# Reading a nanobody interface on a bAvd-like protein

The surface this nanobody covers is mostly helical, with a short loop alongside, and it mixes hydrophobic side chains with polar and charged ones. It belongs to the target, a bAvd-like domain-containing protein from Desulfobacterales, whose sequence here may represent a single domain.

Target sequence: MAKYEHLPIYKKAFELNVYFETIVRGFSRYHKYSLGTELRTSARDAVQLIIRANNTRDKNPILLELREHLEKIKLTIRLCKEVKAFNNFNSFQVAFNLVSDISRQNEGWLKSLRLKKQ

Starting nanobody: QVQLVESGGGLAQAGGSLRLSCAASGRTFNIVTIAWFRQPPGKEREFVAAGLWRGDSTYYADSVKGRFTISRDNAKNTVYLQMNSLKPEDTAVYYCAAQALNADDPDRLDDYWGQGTQVTVSS

Predicted complex (target, then binder):
């Protein structure tokens, strides 16, 4: 098991990836290859940023990049709701809460780095 | 196709507790999420709690956060809603809902609902 696989933020980001792969299957053809691809790709990129942060000594710039990336994912999720790309009411709620949970953990990681430098 | 059956509703006093059960049957492997909704008298159905069928992530409406807990028993294909510190405002018909992949069309994600169980909280 790779050492980043023990991180709670990695576990949540992996769950987000699995969820998006699953629900995008249900998108209409019009949305599947536009907003759907954006959801899937951005969730993958979030995992990559987490892995990179784990493998890098100066983690702060990477976690700040992840913060901005997670806000972009939240915007995409809200857009999916607005244009009815989600076919089920629960999809928005679950997606948004998964990303928000990852965001909370990213902020906790950033805070821990500031406290260590003191 | 997925069938959901709720149980455990009833009468409680304010401050009391109830545990609702939602037994899932049929093609439960296809379930993606499971959730609890409620419909108070004279109001629209509202979200209460949800969780991933495979995974540990759970989510709650602000009005129940800290008081209600969703959990599951994978061996029994059953999801629970533990409701503590009940208030008269929690009075509603509680529904179990699942989001699941369609068995005949892998590009479809369908909603399944139980029939509901009445919860009444008296002051």
């Amino acid at each position: 098991m790779a050492k980043y696989e023990h991180l709670p933020i990695y576990k949540k980001a992996f769950e987000l990836n699995v969820y998006f792969e699953t629900i995008v299957r249900g998108f209409s053809r019009y949305h599947k290859y536009s907003l759907g691809t954006e959801l899937r790709t951005s969730a993958r990129d979030a995992v990559q940023l987490i892995i990179r942060a784990n493998n890098t000594r100066d983690k702060n710039p990477i976690l700040l990049e992840l913060r901005e990336h997670l806000e972009k994912i939240k915007l995409t999720i809200r857009l999916c709701k607005e244009v009815k790309a989600f076919n089920n009411f629960n999809s928005f709620q679950v997606a948004f809460n998964l990303v928000s949970d990852i965001s909370r953990q990213n902020e906790g990681w950033l805070k821990s780095l500031r406290l260590k430098k003191q | 196709q997925v069938q959901l059956v709720e149980s455990g509703g009833g009468l409680a006093q304010a401050g009391g507790s109830l545990r609702l059960s939602c037994a899932a049957s049929g093609r439960t492997f296809n379930i993606v999420t499971i959730a609890w909704f409620r419909q108070p008298p004279g109001k629209e159905r509202e979200f209460v709690a949800a969780g991933l069928w495979r995974g540990d992530s759970t989510y709650y409406a602000d009005s129940v956060k800290g008081r209600f807990t969703i959990s599951r028993d994978n061996a029994k294909n059953t999801v629970y809603l533990q409701m503590n510190s009940l208030k008269p405002e929690d009075t509603a018909v509680y529904y179990c809902a699942a989001q699941a992949l369609n068995a005949d069309d892998p590009d479809r994600l369908d909603d399944y609902w139980g029939q509901g169980t009445q919860v009444t909280v008296s002051s």

Residues are numbered sequentially along each chain, without an antibody numbering scheme. Every structure and every effect on binding comes from a prediction model, so each is a plausible estimate that has not been measured. Each round modifies the current lead, the best design so far, and is compared with it.

## CDR3 and CDR1 beside the target's loop

Round 1. How does the starting design respond to Q to E at position 99 together with L to I at position 109, both in CDR3?

Result: The pair is predicted to be harmless, with no clear gain, and neither substitution is kept. Like the glutamine, E99 hydrogen-bonds to the target's Y19 and S91, and it adds contact with N90 and a bond to the S91 backbone. I109 still meets the target's I23 and keeps its backbone bond to N88, while trading packing against N88 for T22. The separate effects cannot be told apart.

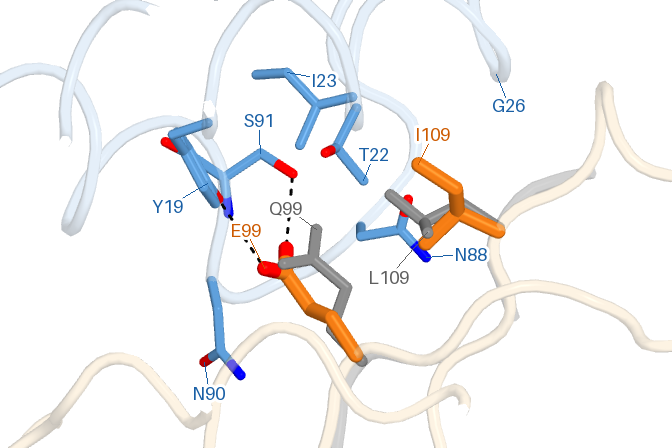
Q to E at position 99 and L to I at position 109 near the target's Y19, I23, N88 and S91, with old side chains gray, new ones orange and target residues blue. Only one of the repeated predictions is pictured each time, with dashes for its possible hydrogen bonds; the discussion ignores those that don't recur across predictions.

Round 2. What follows from A to T at position 35, in CDR1?

Result: The variant outperforms the starting design in silico and becomes the current lead. Alanine only grazes the target's N90, whereas threonine hydrogen-bonds to it and rests against F89. The binder's D111 also gains a bond to the F89 backbone. A small side chain offering both a methyl and a hydroxyl probably suits this partly aromatic, partly polar spot.

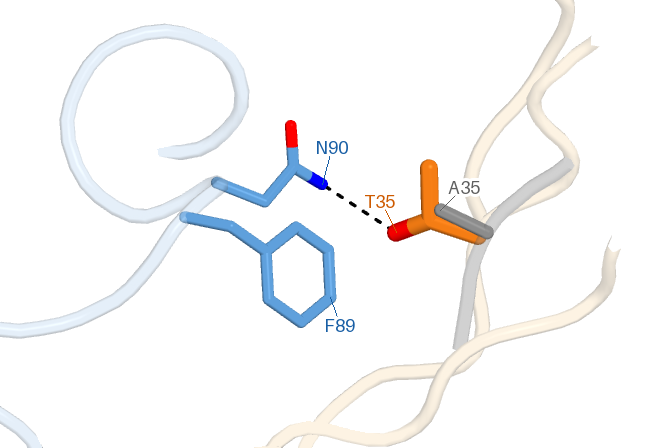
A to T at position 35, with the target's F89 and N90.

Round 3. With T35 in place, what does Q to E at position 99 do alone?

Result: It is predicted to be very harmful, so Q99 stays. The glutamate keeps the hydrogen bonds to the target's Y19 and S91, adds one to N88 and lies against Y19. These contacts do not explain the large drop. Enclosing a charge can be costly, but any such cost may depend on the rest of the design.

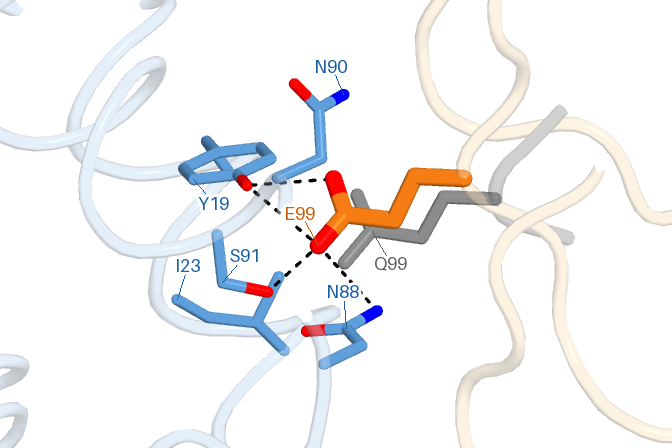
Q to E at position 99, with the target's Y19, I23, N88, N90 and S91.

## CDR2 and CDR3 against the helices

Round 4. What is the effect of Y to L at position 59, in CDR2?

Result: Leucine is predicted to be helpful and joins T35 in the current lead. Tyrosine lies against the target's N97 and L98, and leucine keeps both while also reaching D101. In the binder's framework, F37 gains contact with the target's N90 and Q93, and F47 with N97. A smaller aliphatic side chain may let this face settle more snugly. The design advances even though the binder's T35 and S57 lose their hydrogen bonds to N90 and K12, respectively.

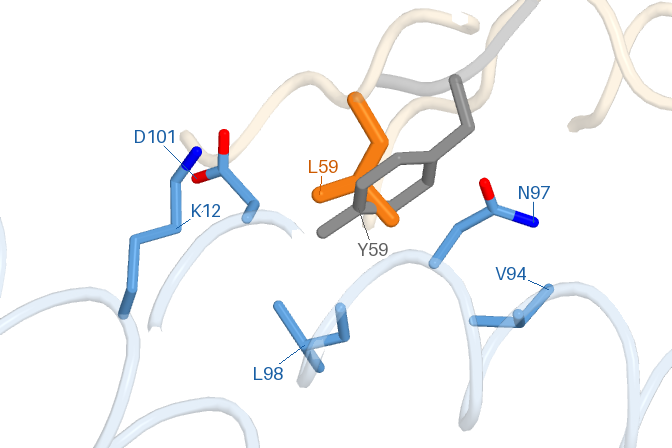
Y to L at position 59, with the target's K12, V94, N97, L98 and D101.

Round 5. How does L to H at position 59 compare?

Result: Histidine underperforms in silico, and L59 remains. The ring touches only the target's N97, giving up L98 and D101, and the framework contacts gained in round 4 disappear. The hydrogen bonds from the binder's T35 and S57 return without making up the difference, which suggests that close packing matters more here.

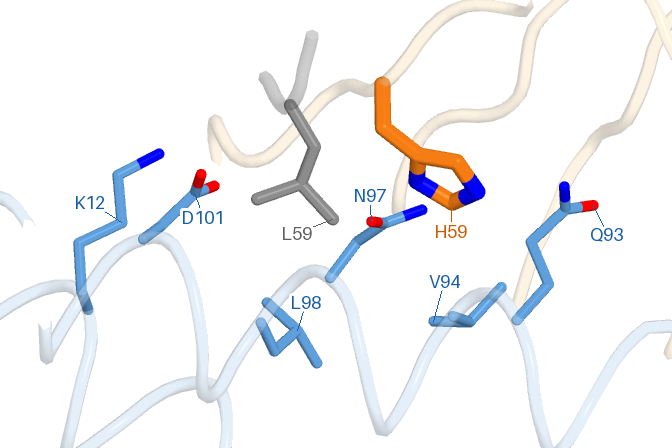
L to H at position 59, with the target's N97, L98 and D101 among the residues drawn.

Round 6. What happens with L to M at position 101, in CDR3?

Result: The prediction is essentially unchanged, and the binder keeps L101. In the current lead this leucine only brushes the target's T22, and methionine finds no lasting partner. The binder's L109 also loses contact with I23. Position 101 appears to contribute little with either side chain.

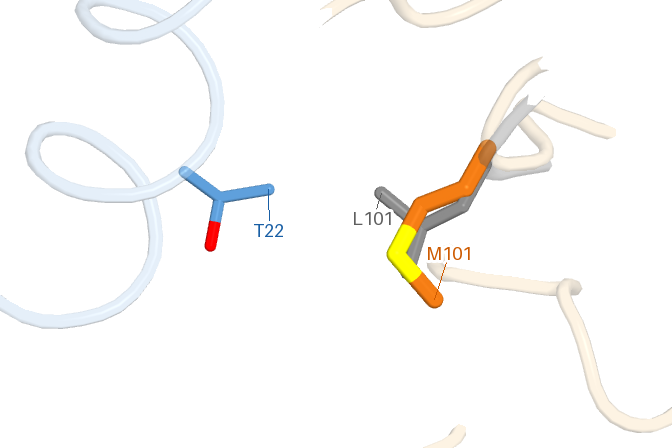
L to M at position 101, with the target's T22.

Round 7. What comes of combining L to V at position 59 with Q to E at position 99?

Result: Together they outperform the current lead in silico, and both are carried forward with T35. Valine preserves leucine's contacts with the target's N97, L98 and D101. Glutamate retains the bonds to Y19 and S91, adds bonds to N88 and the S91 backbone, and presses against Y19.

The richer polar network may help, but neither substitution can claim the gain alone. E99 has now appeared in a neutral, a much poorer and an improved design, so its value seems to depend on its surroundings.

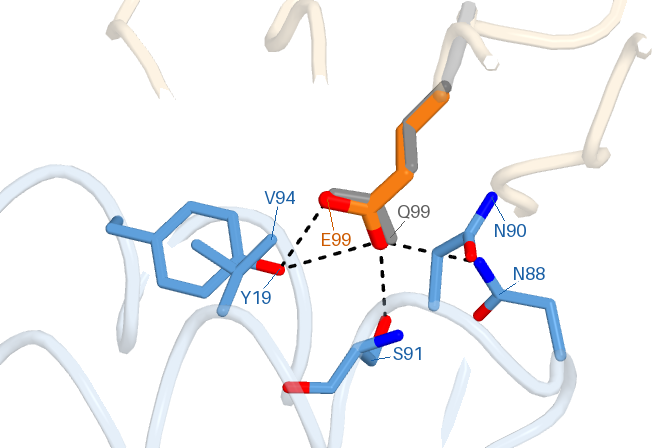
Q to E at position 99, with the target's Y19, N88, N90, S91 and V94.

Round 8. Where does V to N at position 59 leave the design?

Result: This substitution is predicted to be harmful and is dropped. Like histidine, asparagine touches the target's N97 but loses L98 and D101. The binder's F37 and W113 also come away from the target's F89. Asparagine is close to valine in size, so its polarity and shape are the likelier problems beside the hydrophobic L98.

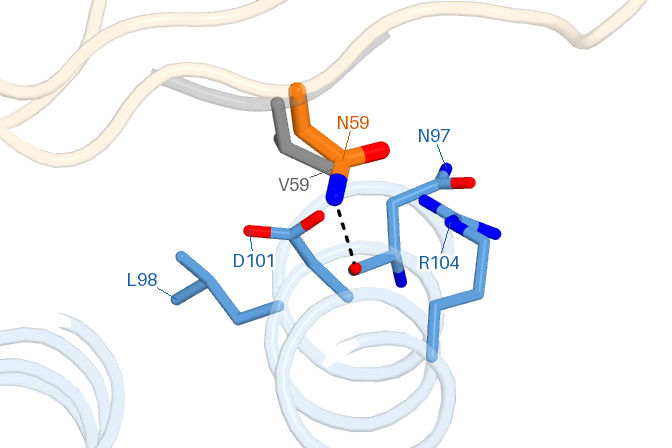
V to N at position 59, with the target's N97, L98, D101 and R104.

## Around the target's Y19 and N90

Round 9. What does A to L at position 98, in CDR3, change?

Result: The variant performs on a par with the current lead in silico, and A98 stays. Both side chains make only glancing contact with the target's N90, so the added bulk finds no new partner. Elsewhere, the binder's L52 picks up the target's Y19 and L98 without a clear benefit.

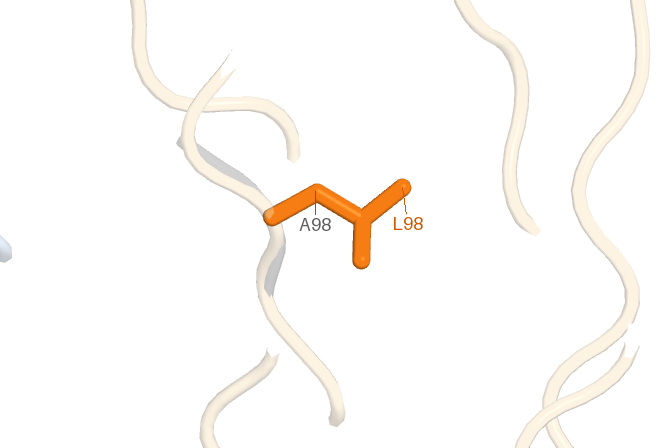
A to L at position 98, with no target residue close enough to be drawn.

Round 10. How does the design fare with E to T at position 99?

Result: It underperforms in silico, so E99 is retained. Glutamate hydrogen-bonds to the target's Y19, N88 and S91, while threonine bonds only to N90. Glutamine also reaches Y19 and S91, so threonine is probably too short to span this site. Further along CDR3, D107 loses packing against the target's R25 and a backbone bond to G26, while gaining a salt bridge to K32.

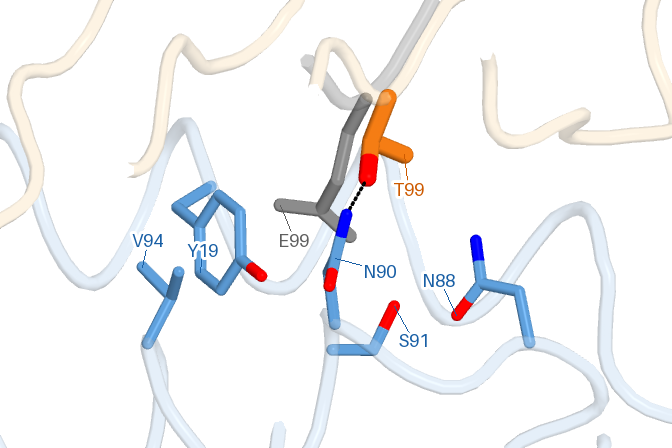
E to T at position 99, with the target's Y19, N88, N90, S91 and V94.

Round 11. What is the outcome of L to F at position 52, in CDR2?

Result: Phenylalanine is predicted to be harmless but no improvement, and it is not adopted. Leucine rests against the target's E15, and the larger ring extends to Y19, V94 and L98 as well. Meanwhile, the binder's D56 loses its backbone hydrogen bond to E15, which may offset the wider packing.

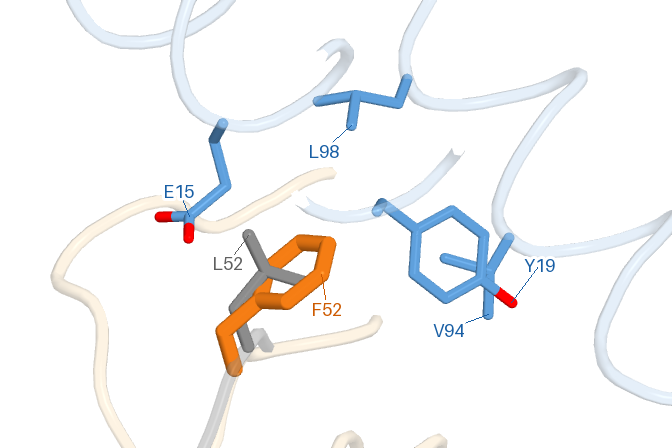
L to F at position 52, with the target's E15, Y19, V94 and L98.

Round 12. What about T to R at position 35?

Result: Arginine underperforms by a wide margin in silico, and T35 stays. By now the threonine merely skims the target's V94. Arginine hydrogen-bonds to N88 and lies against N90, but the binder's F37 loses F89 and Q93, and F47 loses N97. A long, charged side chain probably crowds this space and pushes the framework away.

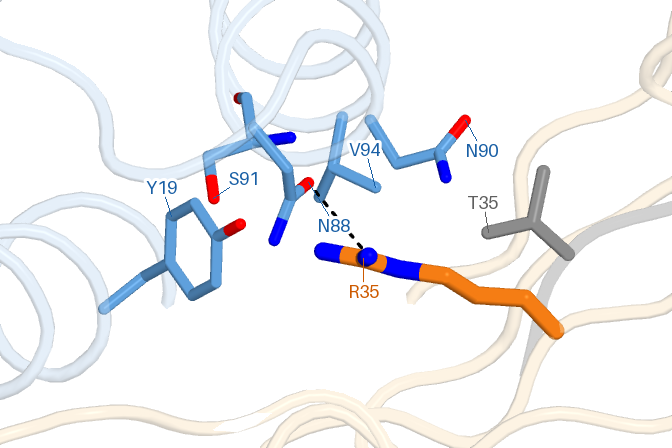
T to R at position 35, with the target's Y19, N88, N90, S91 and V94.

## The acidic and basic patch by CDR2, and the base of CDR3

Round 13. What results from T to F at position 58, in CDR2?

Result: The predicted effect is neutral, and T58 is kept. Either residue hydrogen-bonds to the target's K12 through its own backbone, which probably explains why the side chain matters little. Nearby, the binder's L52 gains contact with V18 and Y19, while S57 loses packing against E15.

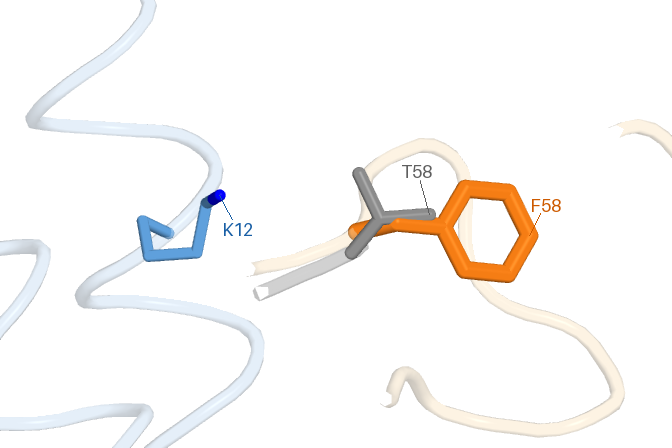
T to F at position 58, with the target's K12.

Round 14. How does D to S at position 56, also in CDR2, play out?

Result: The two designs are about level in silico, so D56 remains. Aspartate forms a salt bridge with the target's K11 but also sits near the negatively charged E15. Serine removes both the attraction and the repulsion, which may cancel, and it keeps the backbone bond to E15.

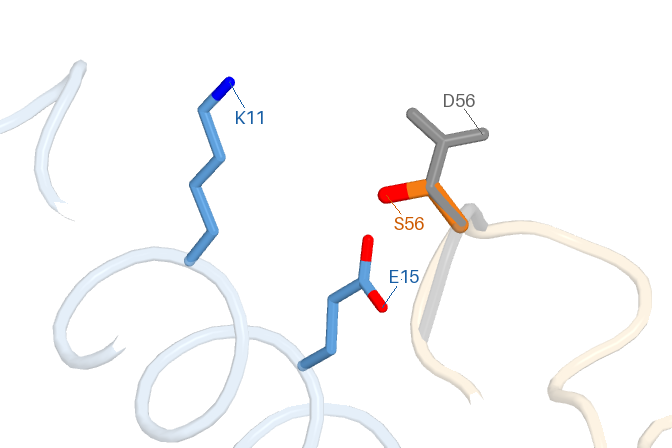
D to S at position 56, with the target's K11 and E15.

Round 15. What happens when L to I at position 52 accompanies D to W at position 111, in CDR3?

Result: The combination is predicted to be harmful, and neither substitution is kept. Isoleucine weakens the contact with the target's E15 and only grazes L98. D111 hydrogen-bonds to the target's N88 and N90 and to the backbone of F89 and N90. Tryptophan still lies against N88 and N90 but replaces that network with a bond to S91. The binder's F37 also loses F89 and Q93, and E99 loses its bond to N88. The disrupted network is a plausible cause, though the blame cannot be assigned to either substitution alone.

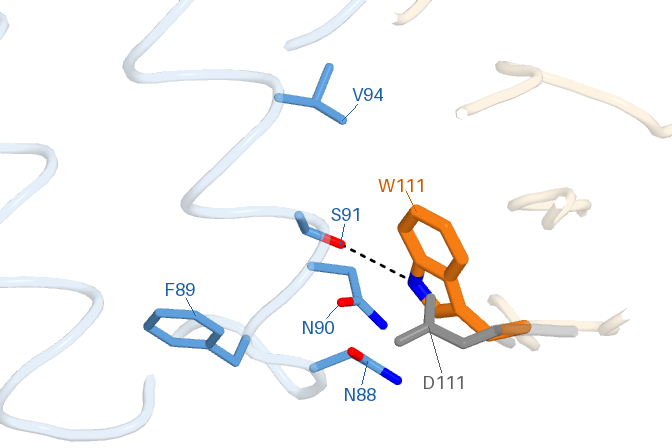
D to W at position 111, with the target's N88, F89, N90, S91 and V94.

## The whole interface

The best design is the one from round 7, carrying A to T at position 35, Y to V at position 59 and Q to E at position 99. It far outperforms the starting nanobody in silico, and its interface is predicted with confidence.

Final nanobody: QVQLVESGGGLAQAGGSLRLSCAASGRTFNIVTITWFRQPPGKEREFVAAGLWRGDSTVYADSVKGRFTISRDNAKNTVYLQMNSLKPEDTAVYYCAAEALNADDPDRLDDYWGQGTQVTVSS

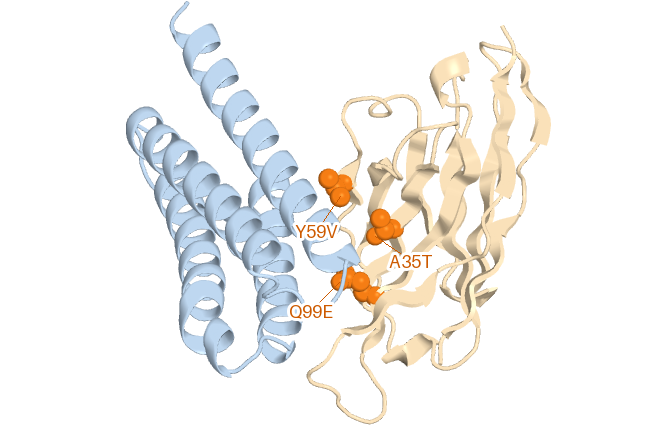
The final complex, with the target pale blue, the binder pale orange and the side chains that differ from the start shown as orange spheres.

## What the predictions favor

Against the target's N97, L98 and D101, the predictions favor an aliphatic side chain at binder position 59, either leucine or, as tested alongside E99, valine. At position 35 they favor the compact threonine. Position 99 appears to need a long polar side chain that reaches the target's Y19 and S91, with glutamate favored only in the design that also carries V59.

In the final model, the binder's D111 bonds to the target from N88 to N90, while the framework aromatics F37, F47 and W113 cover the stretch from F89 to N97. Several of the poorer designs lose some of this aromatic packing, so it looks worth preserving. The binder's V32, T33 and L109 cover the target's Y19, T22 and I23. Binder positions 52, 56, 58, 98 and 101 each tolerate a single substitution without a predicted gain.

The predictions argue against histidine or asparagine at 59, arginine at 35, threonine at 99, and I52 combined with W111. They also favor judging each substitution within the whole design, since added contacts can accompany an unchanged or much poorer outcome.